# Reading a nanobody interface on an HMA domain

The target is an HMA domain-containing protein from an unclassified Spiroplasma; the sequence shown may be just one domain of it.

Target sequence: MTLVKIHVPELICSSCSMAIEKRLKKIPNIEFQIGIVTRTVKITYDETLVTKEVIFQQIKKAGYDFDEIATEQL

The binder is a 114-residue nanobody (VHH) that starts as: QVQLVETGGGLVQPGGSLRLSCTASGFDDDPDFMTWYRQAPGKQRELVAVILVDNDTTNYTDSVRGRFTISRDNTKNMVYLQMNSLKPEDTAVYYCNVDGDDSWGQGTQVTVSS

Here is the predicted structure of the unmutated complex.
């Protein structure tokens, strides 16, 4: 499992977090936490099944730009 | 409402083969991920295989890698699981899923026994 943290400058409301959640939920064996106050998303994923680039593409498909803060293997 | 129908299960001897099929319908958007899961009695549902719709990239849990092959029909939202070299440990109800949807089909029973 790998943890990636991203900052999403436009994550300002619950409907924004719902759109991101809908996309992330599609990914098998995904766990995530959305912090609206901090505008961050913490994503735990199975790196043997999907790549970090697949995670990022789902965020972009939700319509949001983002910046990667950190990535660490757990 | 997403609807999933799994078929192709059966009783087979160890070392045998089966091909499972899944028909998926009721999606508003085109799928991004298609998956197979299985659940043995008294165990949690576990991932078996995933296929990414955009580029047909496939991945498998270690216990089936090299024996099972996931594939799909680009035109019909159908997903398949070719299961070769079956073992008694593969005995389970097999379920397909699309995009992590909360809806599940009835599944198809695979029994590997002599």
């Amino acid at each position: 499992m790998t943890l990636v943290k991203i900052h999403v400058p436009e994550l300002i409301c619950s409907s924004c977090s719902m759109a991101i959640e809908k996309r992330l939920k599609k990914i098998p064996n995904i766990e995530f936490q959305i912090g609206i106050v901090t505008r961050t998303v913490k994503i735990t994923y199975d790196e043997t099944l999907v790549t970090k680039e697949v995670i990022f593409q789902q965020i972009k498909k939700a319509g949001y730009d983002f910046d990667e803060i950190a990535t660490e293997q757990l | 409402q997403v609807q999933l129908v799994e078929t192709g299960g059966g009783l087979v001897q160890p070392g045998g083969s089966l091909r499972l099929s899944c028909t998926a319908s009721g999606f508003d958007d085109d799928p991004d991920f298609m998956t197979w899961y299985r659940q043995a009695p008294g165990k949690q549902r576990e991932l078996v295989a995933v296929i990414l719709v955009d580029n047909d990239t496939t991945n498998y849990t270690d216990s089936v890698r090299g024996r099972f092959t996931i594939s799909r029909d680009n035109t019909k939202n159908m997903v398949y699981l070719q299961m070769n070299s079956l073992k008694p440990e593969d005995t389970a109800v097999y379920y397909c899923n699309v995009d992590g949807d909360d809806s599940w089909g009835q599944g198809t029973q695979v029994t590997v026994s002599s």

Residues are numbered sequentially along each chain, not by an antibody scheme. Nothing here is measured: every structure and every effect on binding is a computational prediction.

The site combines helical target residues (K22, R23, K25, K26, V54, Q57, Q58, K61) with loop residues (I27, P28, N29, T48, L49, T51). Basic side chains lie beside a nonpolar patch formed by I27, P28, L49 and V54, and the starting nanobody meets this surface with all three CDRs and framework residue L47. Each variant is built on, and compared with, the best design so far, called the parent.

## 1. T35->E/G100->K

Binder T35, in CDR1, rests against target P28, while G100, in CDR3, grazes target K25 and K26. Swapping both for charged residues is expected to reduce affinity sharply, so the parent stays.

The variant has no reliable docked arrangement. Glutamate may be costly to bury against proline, and lysine may be repelled by the target's lysines, but their effects cannot be separated.

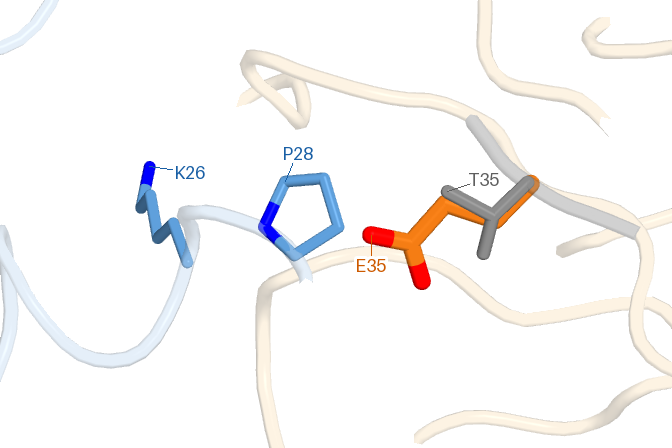
T35->E is laid onto the parent's pose near target K26 and P28, with the old side chain gray, the new one orange and target residues blue. Here and below, any dashes link polar atoms that lie close in one sampled model; the text follows the consensus of the predictions, so the two can differ.

## 2. D32->T

In CDR1, D32 forms salt bridges with target R23, K26 and K61 and also lies against K26. With threonine here, predicted affinity is lower, and the swap is dropped.

The binder can no longer be placed with confidence. Threonine can hydrogen bond but has no charge, so it probably cannot replace a carboxylate amid basic side chains.

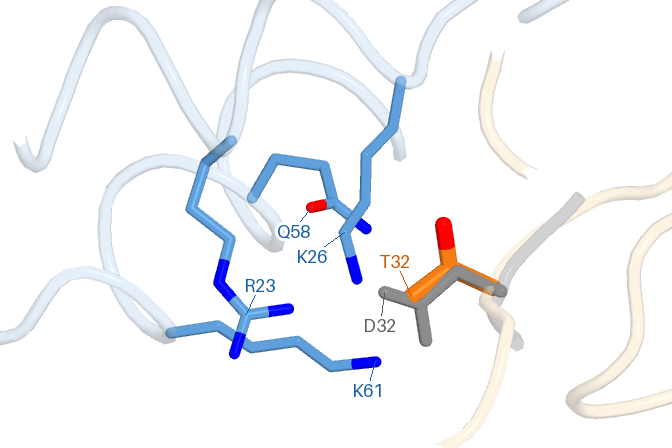
D32->T is overlaid on the parent's pose with target R23, K26, Q58 and K61.

## 3. N59->Q/D99->Y

Binder N59, in CDR2, touches target L49 and hydrogen bonds to its backbone. D99, in CDR3, lies along target K26 and forms a salt bridge with it. The double swap is predicted to bind much worse and is discarded.

No dependable pose emerges. Tyrosine removes a negative charge, and glutamine's extra methylene may misplace the amide; either or both could be responsible.

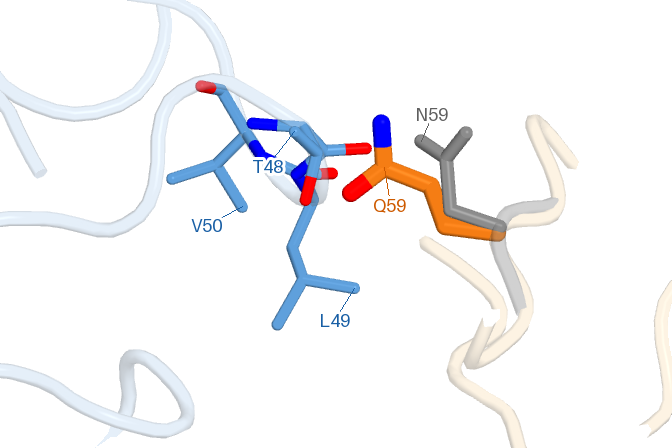
N59->Q is shown on the parent's pose beside target T48, L49 and V50.

## 4. D54->E

D54, in CDR2, makes a salt bridge with target K61, and the swap lengthens it by one carbon. Computed binding goes up, making this variant the new parent.

E54 only brushes target Q57 and lacks the salt bridge, while binder N59 gains contact with target T48. A small adjustment of CDR2 may help, but these contacts do not clearly explain the gain.

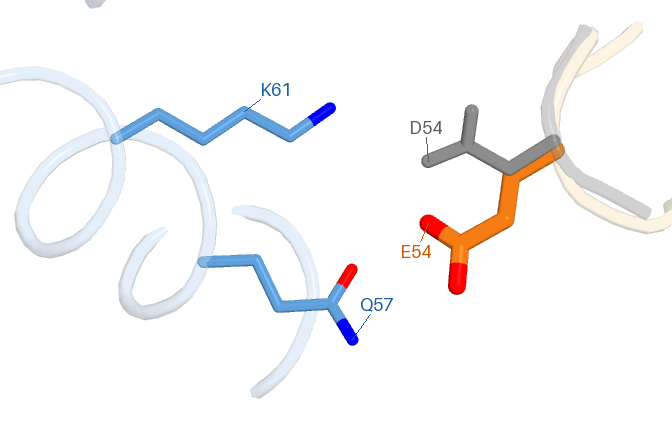
D54->E appears with target Q57 and K61.

## 5. V53->A

Binder V53, in CDR2, has no lasting contact with the target. Trimming it to alanine sends computed binding far down, and valine is retained.

The docking becomes uncertain. With no direct contact to lose, the cause may be internal: valine could support the loop's shape.

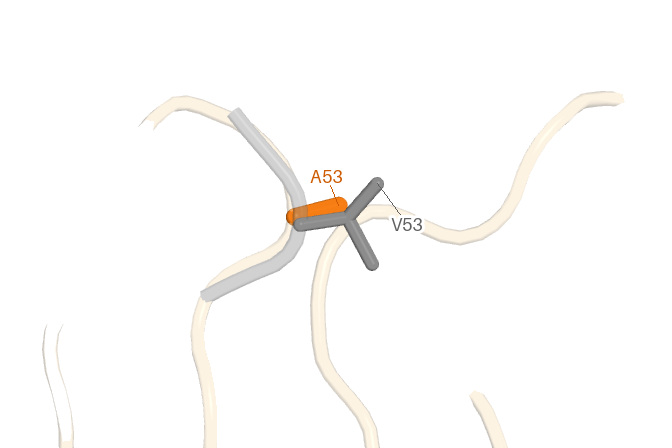
V53->A is laid onto the parent's pose, with no target residue near enough to draw.

## 6. L52->T

The neighboring CDR2 residue, L52, sits against target V54. Replacing it with threonine leaves predicted affinity about the same, so the parent keeps leucine.

The shorter T52 makes no consistent target contact. This suggests that the leucine's hydrophobic contact adds little.

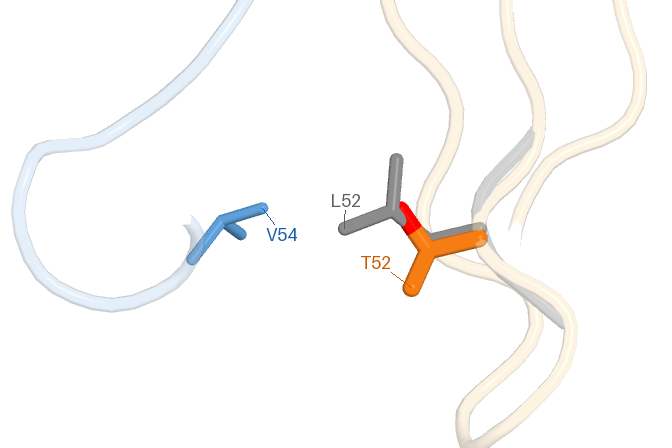
L52->T is drawn with target V54.

## 7. D28->T

Binder D28 lies in CDR1 and does not steadily touch the target. Threonine here is expected to reduce affinity greatly and is not carried forward.

No trustworthy complex is predicted, and direct contacts offer no explanation. Aspartate might shape the loop or add long-range attraction to the basic site.

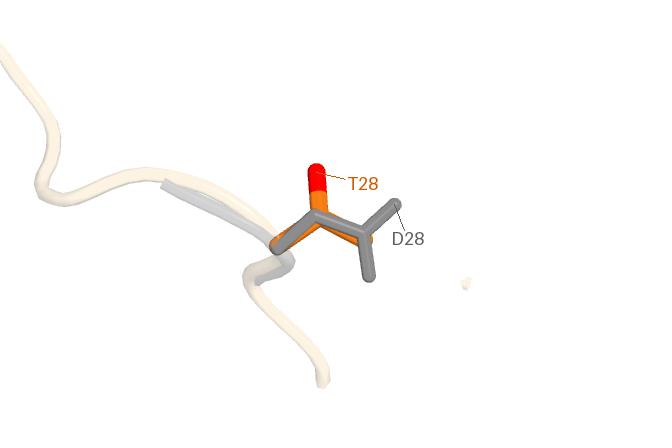
D28->T is overlaid on the parent's pose, where no target residue is close enough to show.

## 8. F33->W/T35->S

In CDR1, F33 nestles among target K26, I27, P28, V54 and Q58, and T35 touches P28. Enlarging the first and shrinking the second gives much lower predicted affinity; the parent stands.

W33 reaches the same residues, but S35 loses its contact and the pose shifts. Binder D30 gains a backbone hydrogen bond to target K61, D32 a hydrogen bond to Q58, and D101 a salt bridge to K26. Meanwhile, binder D32 loses its bridges to target R23 and K26, and binder V50 leaves P28. The new contacts apparently fail to compensate, though neither swap can be blamed alone.

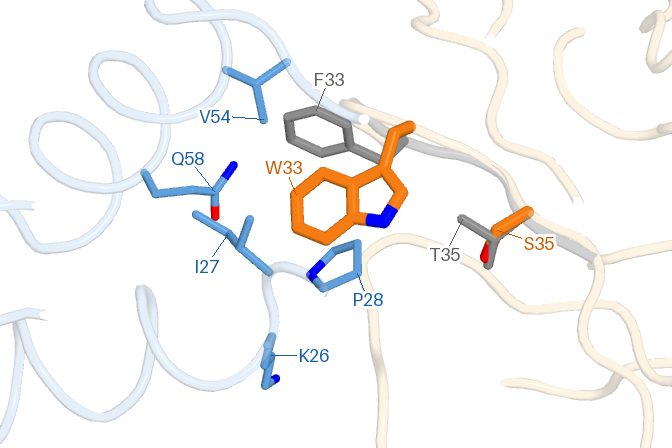
F33->W/T35->S is shown with target K26, I27, P28, V54 and Q58, the old binder laid onto the new pose.

## 9. P31->I/L52->T

Binder P31, in CDR1, has no stable target contact, and L52, in CDR2, leans on target V54. This pair of swaps is predicted to bind better, and both pass into the new parent.

I31 also makes no lasting contact, and T52 just skims V54. Binder E54 now forms a salt bridge with target K61, while N59 loses its contact with T48 and its hydrogen bond to L49. Since L52->T alone was neutral on the same parent, the gain probably needs I31, alone or together with T52. Removing proline's backbone constraint may let CDR1 settle differently.

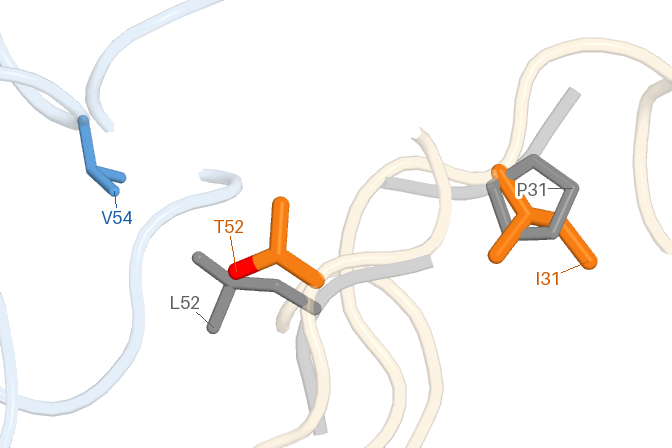
P31->I/L52->T is pictured with target V54.

## 10. D30->T

D30, in CDR1, makes a backbone hydrogen bond with target K26. Computed binding is essentially unchanged with threonine, and the parent keeps aspartate.

T30 makes the same bond. A main-chain interaction can survive a side-chain swap, and the charge here seems dispensable.

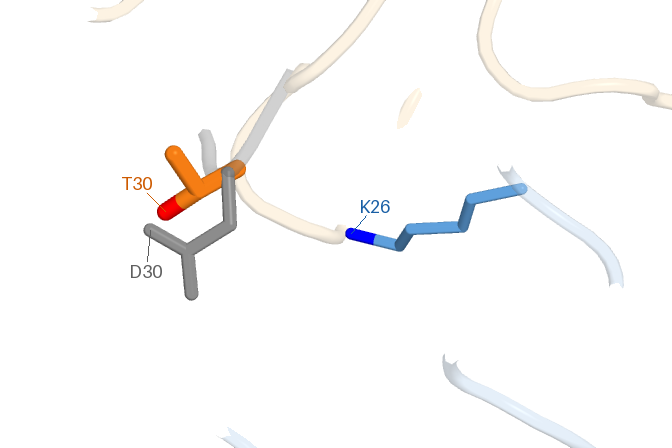
D30->T is displayed next to target K26.

## 11. F33->T

This swap replaces the binder's F33 ring, which contacts target K26, I27, P28, V54 and Q58, with a small polar group. The variant is predicted to bind far worse and is set aside.

Its placement on the target is unresolved. Threonine probably cannot span the nonpolar surface that phenylalanine covers.

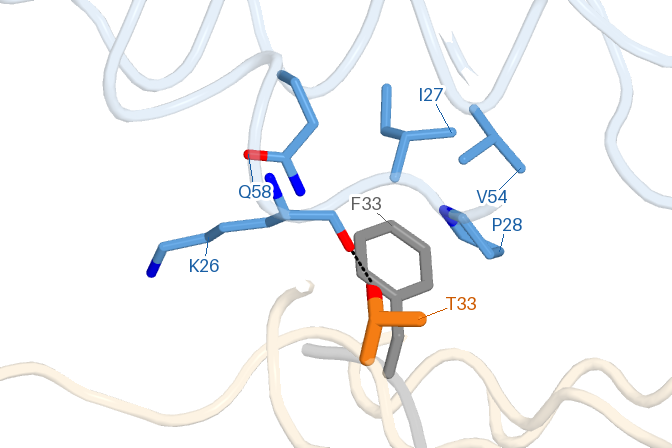
F33->T is shown among target K26, I27, P28, V54 and Q58.

## 12. D32->A

Binder D32, the salt-bridge partner of target R23, K26 and K61, is now cut back to a methyl group. Predicted affinity drops steeply, so aspartate stays.

As with threonine, no convincing pose is found. Two different neutral replacements on different parents point to the carboxylate as the likely requirement.

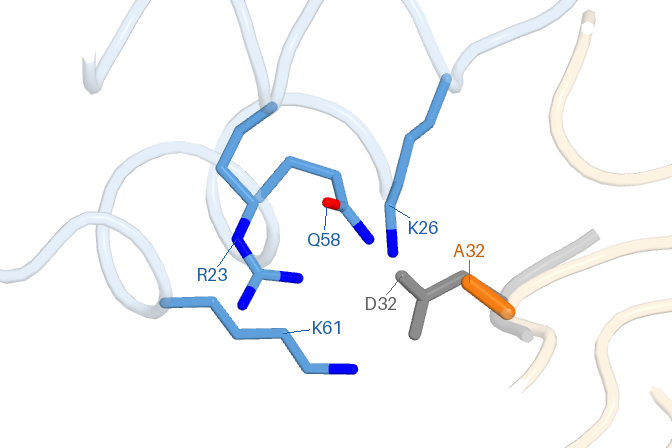
D32->A is laid onto the parent's pose with target R23, K26, Q58 and K61.

## 13. D30->W

Binder D30, with its backbone hydrogen bond to target K26, is exchanged for a large aromatic residue. Computed binding goes down, and the parent is unchanged.

The hydrogen bond persists, so the contacts do not explain the decline. Because threonine was tolerated, tryptophan's bulk or hydrophobicity is a likelier cause than the lost charge.

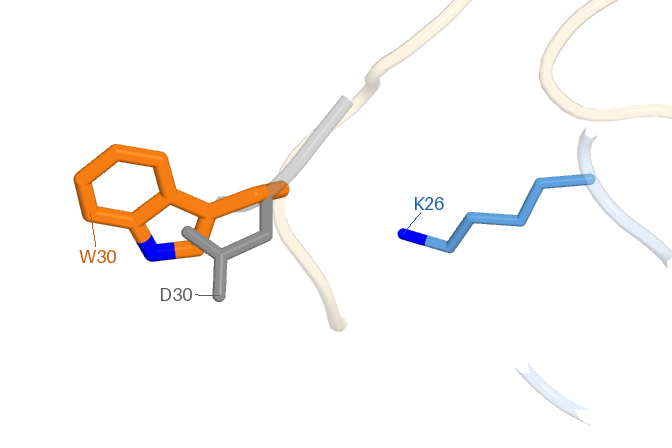
D30->W is drawn alongside target K26.

## 14. N59->I

In the current parent, CDR2 residue N59 touches target L49 without hydrogen bonding to it. Isoleucine is expected to reduce affinity substantially and is not adopted.

I59 still meets L49. Elsewhere, binder D29 gains a salt bridge with target K22, and framework L47 loses contact with target P28. The branched side chain may disturb how the binder sits, although these changes hardly account for so large a predicted loss.

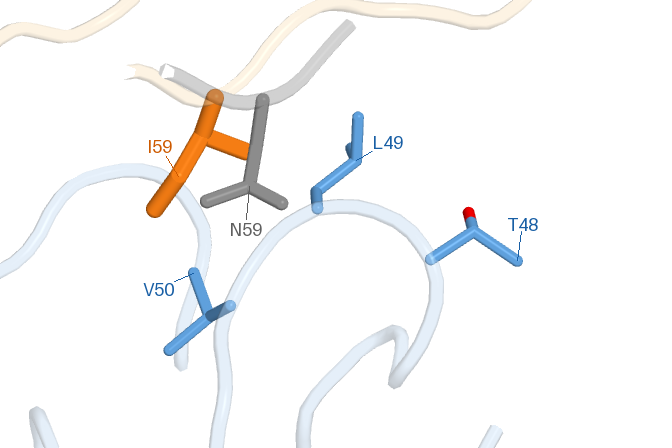
N59->I appears with target T48, L49 and V50.

## 15. G100->A

G100, in CDR3, lightly touches target K25 and K26. Adding a methyl group is expected to enhance affinity, and this variant becomes the parent.

A100 remains in light contact with both lysines and also reaches target I27 and P28. It may fill a small gap or restrict a flexible loop, without bringing positive charge as lysine did in variant 1.

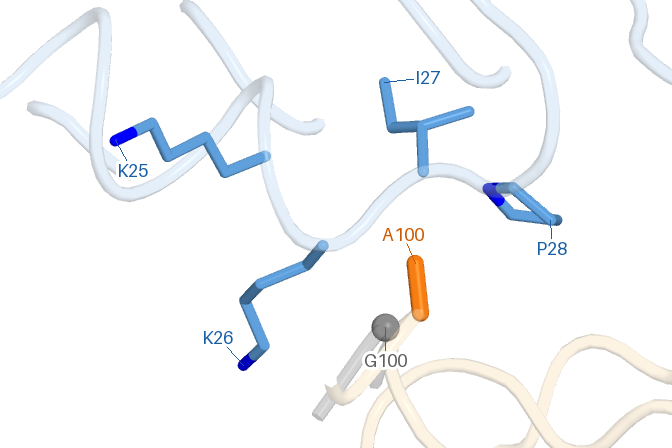
G100->A is shown with target K25, K26, I27 and P28.

## 16. F33->S

Serine takes the place of the binder's F33, the ring set against target K26, I27, P28, V54 and Q58. Predicted affinity is much lower, and phenylalanine remains.

The variant finds no well-defined position on the target. As with threonine, a small hydroxyl-bearing side chain probably leaves the patch uncovered.

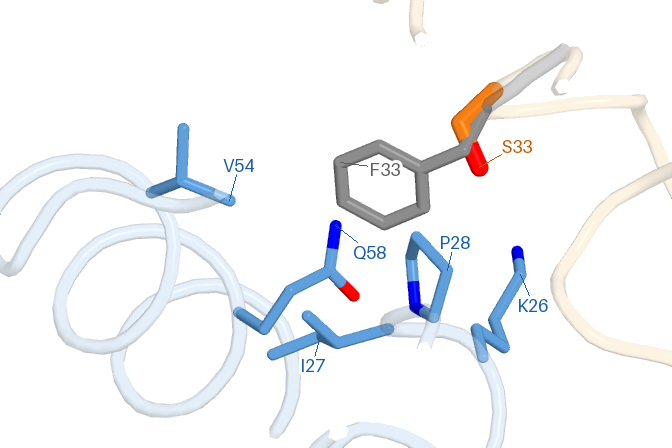
F33->S is overlaid on the parent's pose amid target K26, I27, P28, V54 and Q58.

## 17. F33->V

Valine is smaller than the binder's F33 but offers the same target patch a nonpolar side chain. Computed binding falls a long way, so the parent is kept.

V33 only grazes target K26 and P28. Binder T52 settles against target V54, but binder L47 loses target N29 and binder V50 loses P28. Hydrophobicity alone seems insufficient; the ring's size and shape probably matter too.

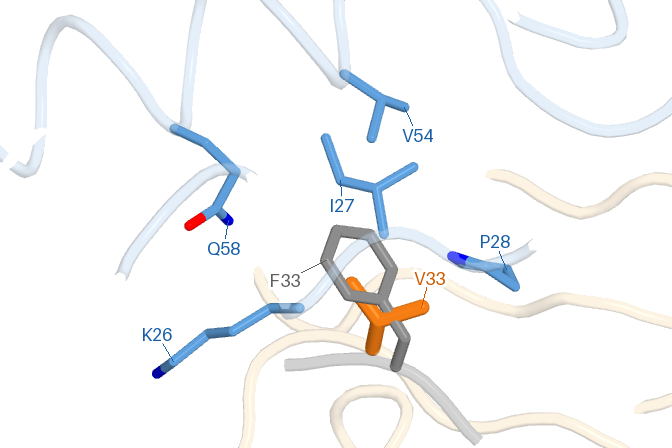
F33->V is pictured with target K26, I27, P28, V54 and Q58.

## The resulting design

The best design is variant 15, carrying P31->I/L52->T/D54->E/G100->A. It is predicted to bind far better than the start, with a confidently modelled interface.

Its sequence is: QVQLVETGGGLVQPGGSLRLSCTASGFDDDIDFMTWYRQAPGKQRELVAVITVENDTTNYTDSVRGRFTISRDNTKNMVYLQMNSLKPEDTAVYYCNVDADDSWGQGTQVTVSS

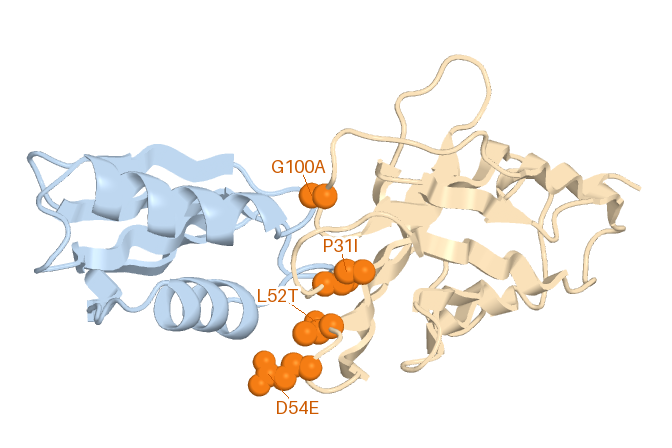
The whole final complex shows the target in pale blue, the binder in pale orange and side chains that differ from the start as orange spheres.

## What this target wants

The predictions favor an aromatic ring flanked by acidic side chains. Binder F33 covers target K26, I27, P28, V54 and Q58, and no replacement tried does as well. Binder D32 supplies a carboxylate to target R23, K26 and K61, supported by D99 at K26 and E54 at K61, although D99 was never changed alone.

Around this core, binder T35, L47 and V50 enclose target P28, with L47 also reaching N29 and L49. Asparagine is preferred over isoleucine at binder position 59, facing target L49, and alanine over glycine at 100. Isoleucine at 31 is favored alongside threonine at 52, and position 30, which bonds through its backbone, accepts aspartate or threonine.

The predictions argue against shrinking binder F33, neutralizing D32, placing tryptophan at 30, or introducing E35 and K100 together. They also favor keeping binder D28 and V53, which appear to matter even without steady contact with the target.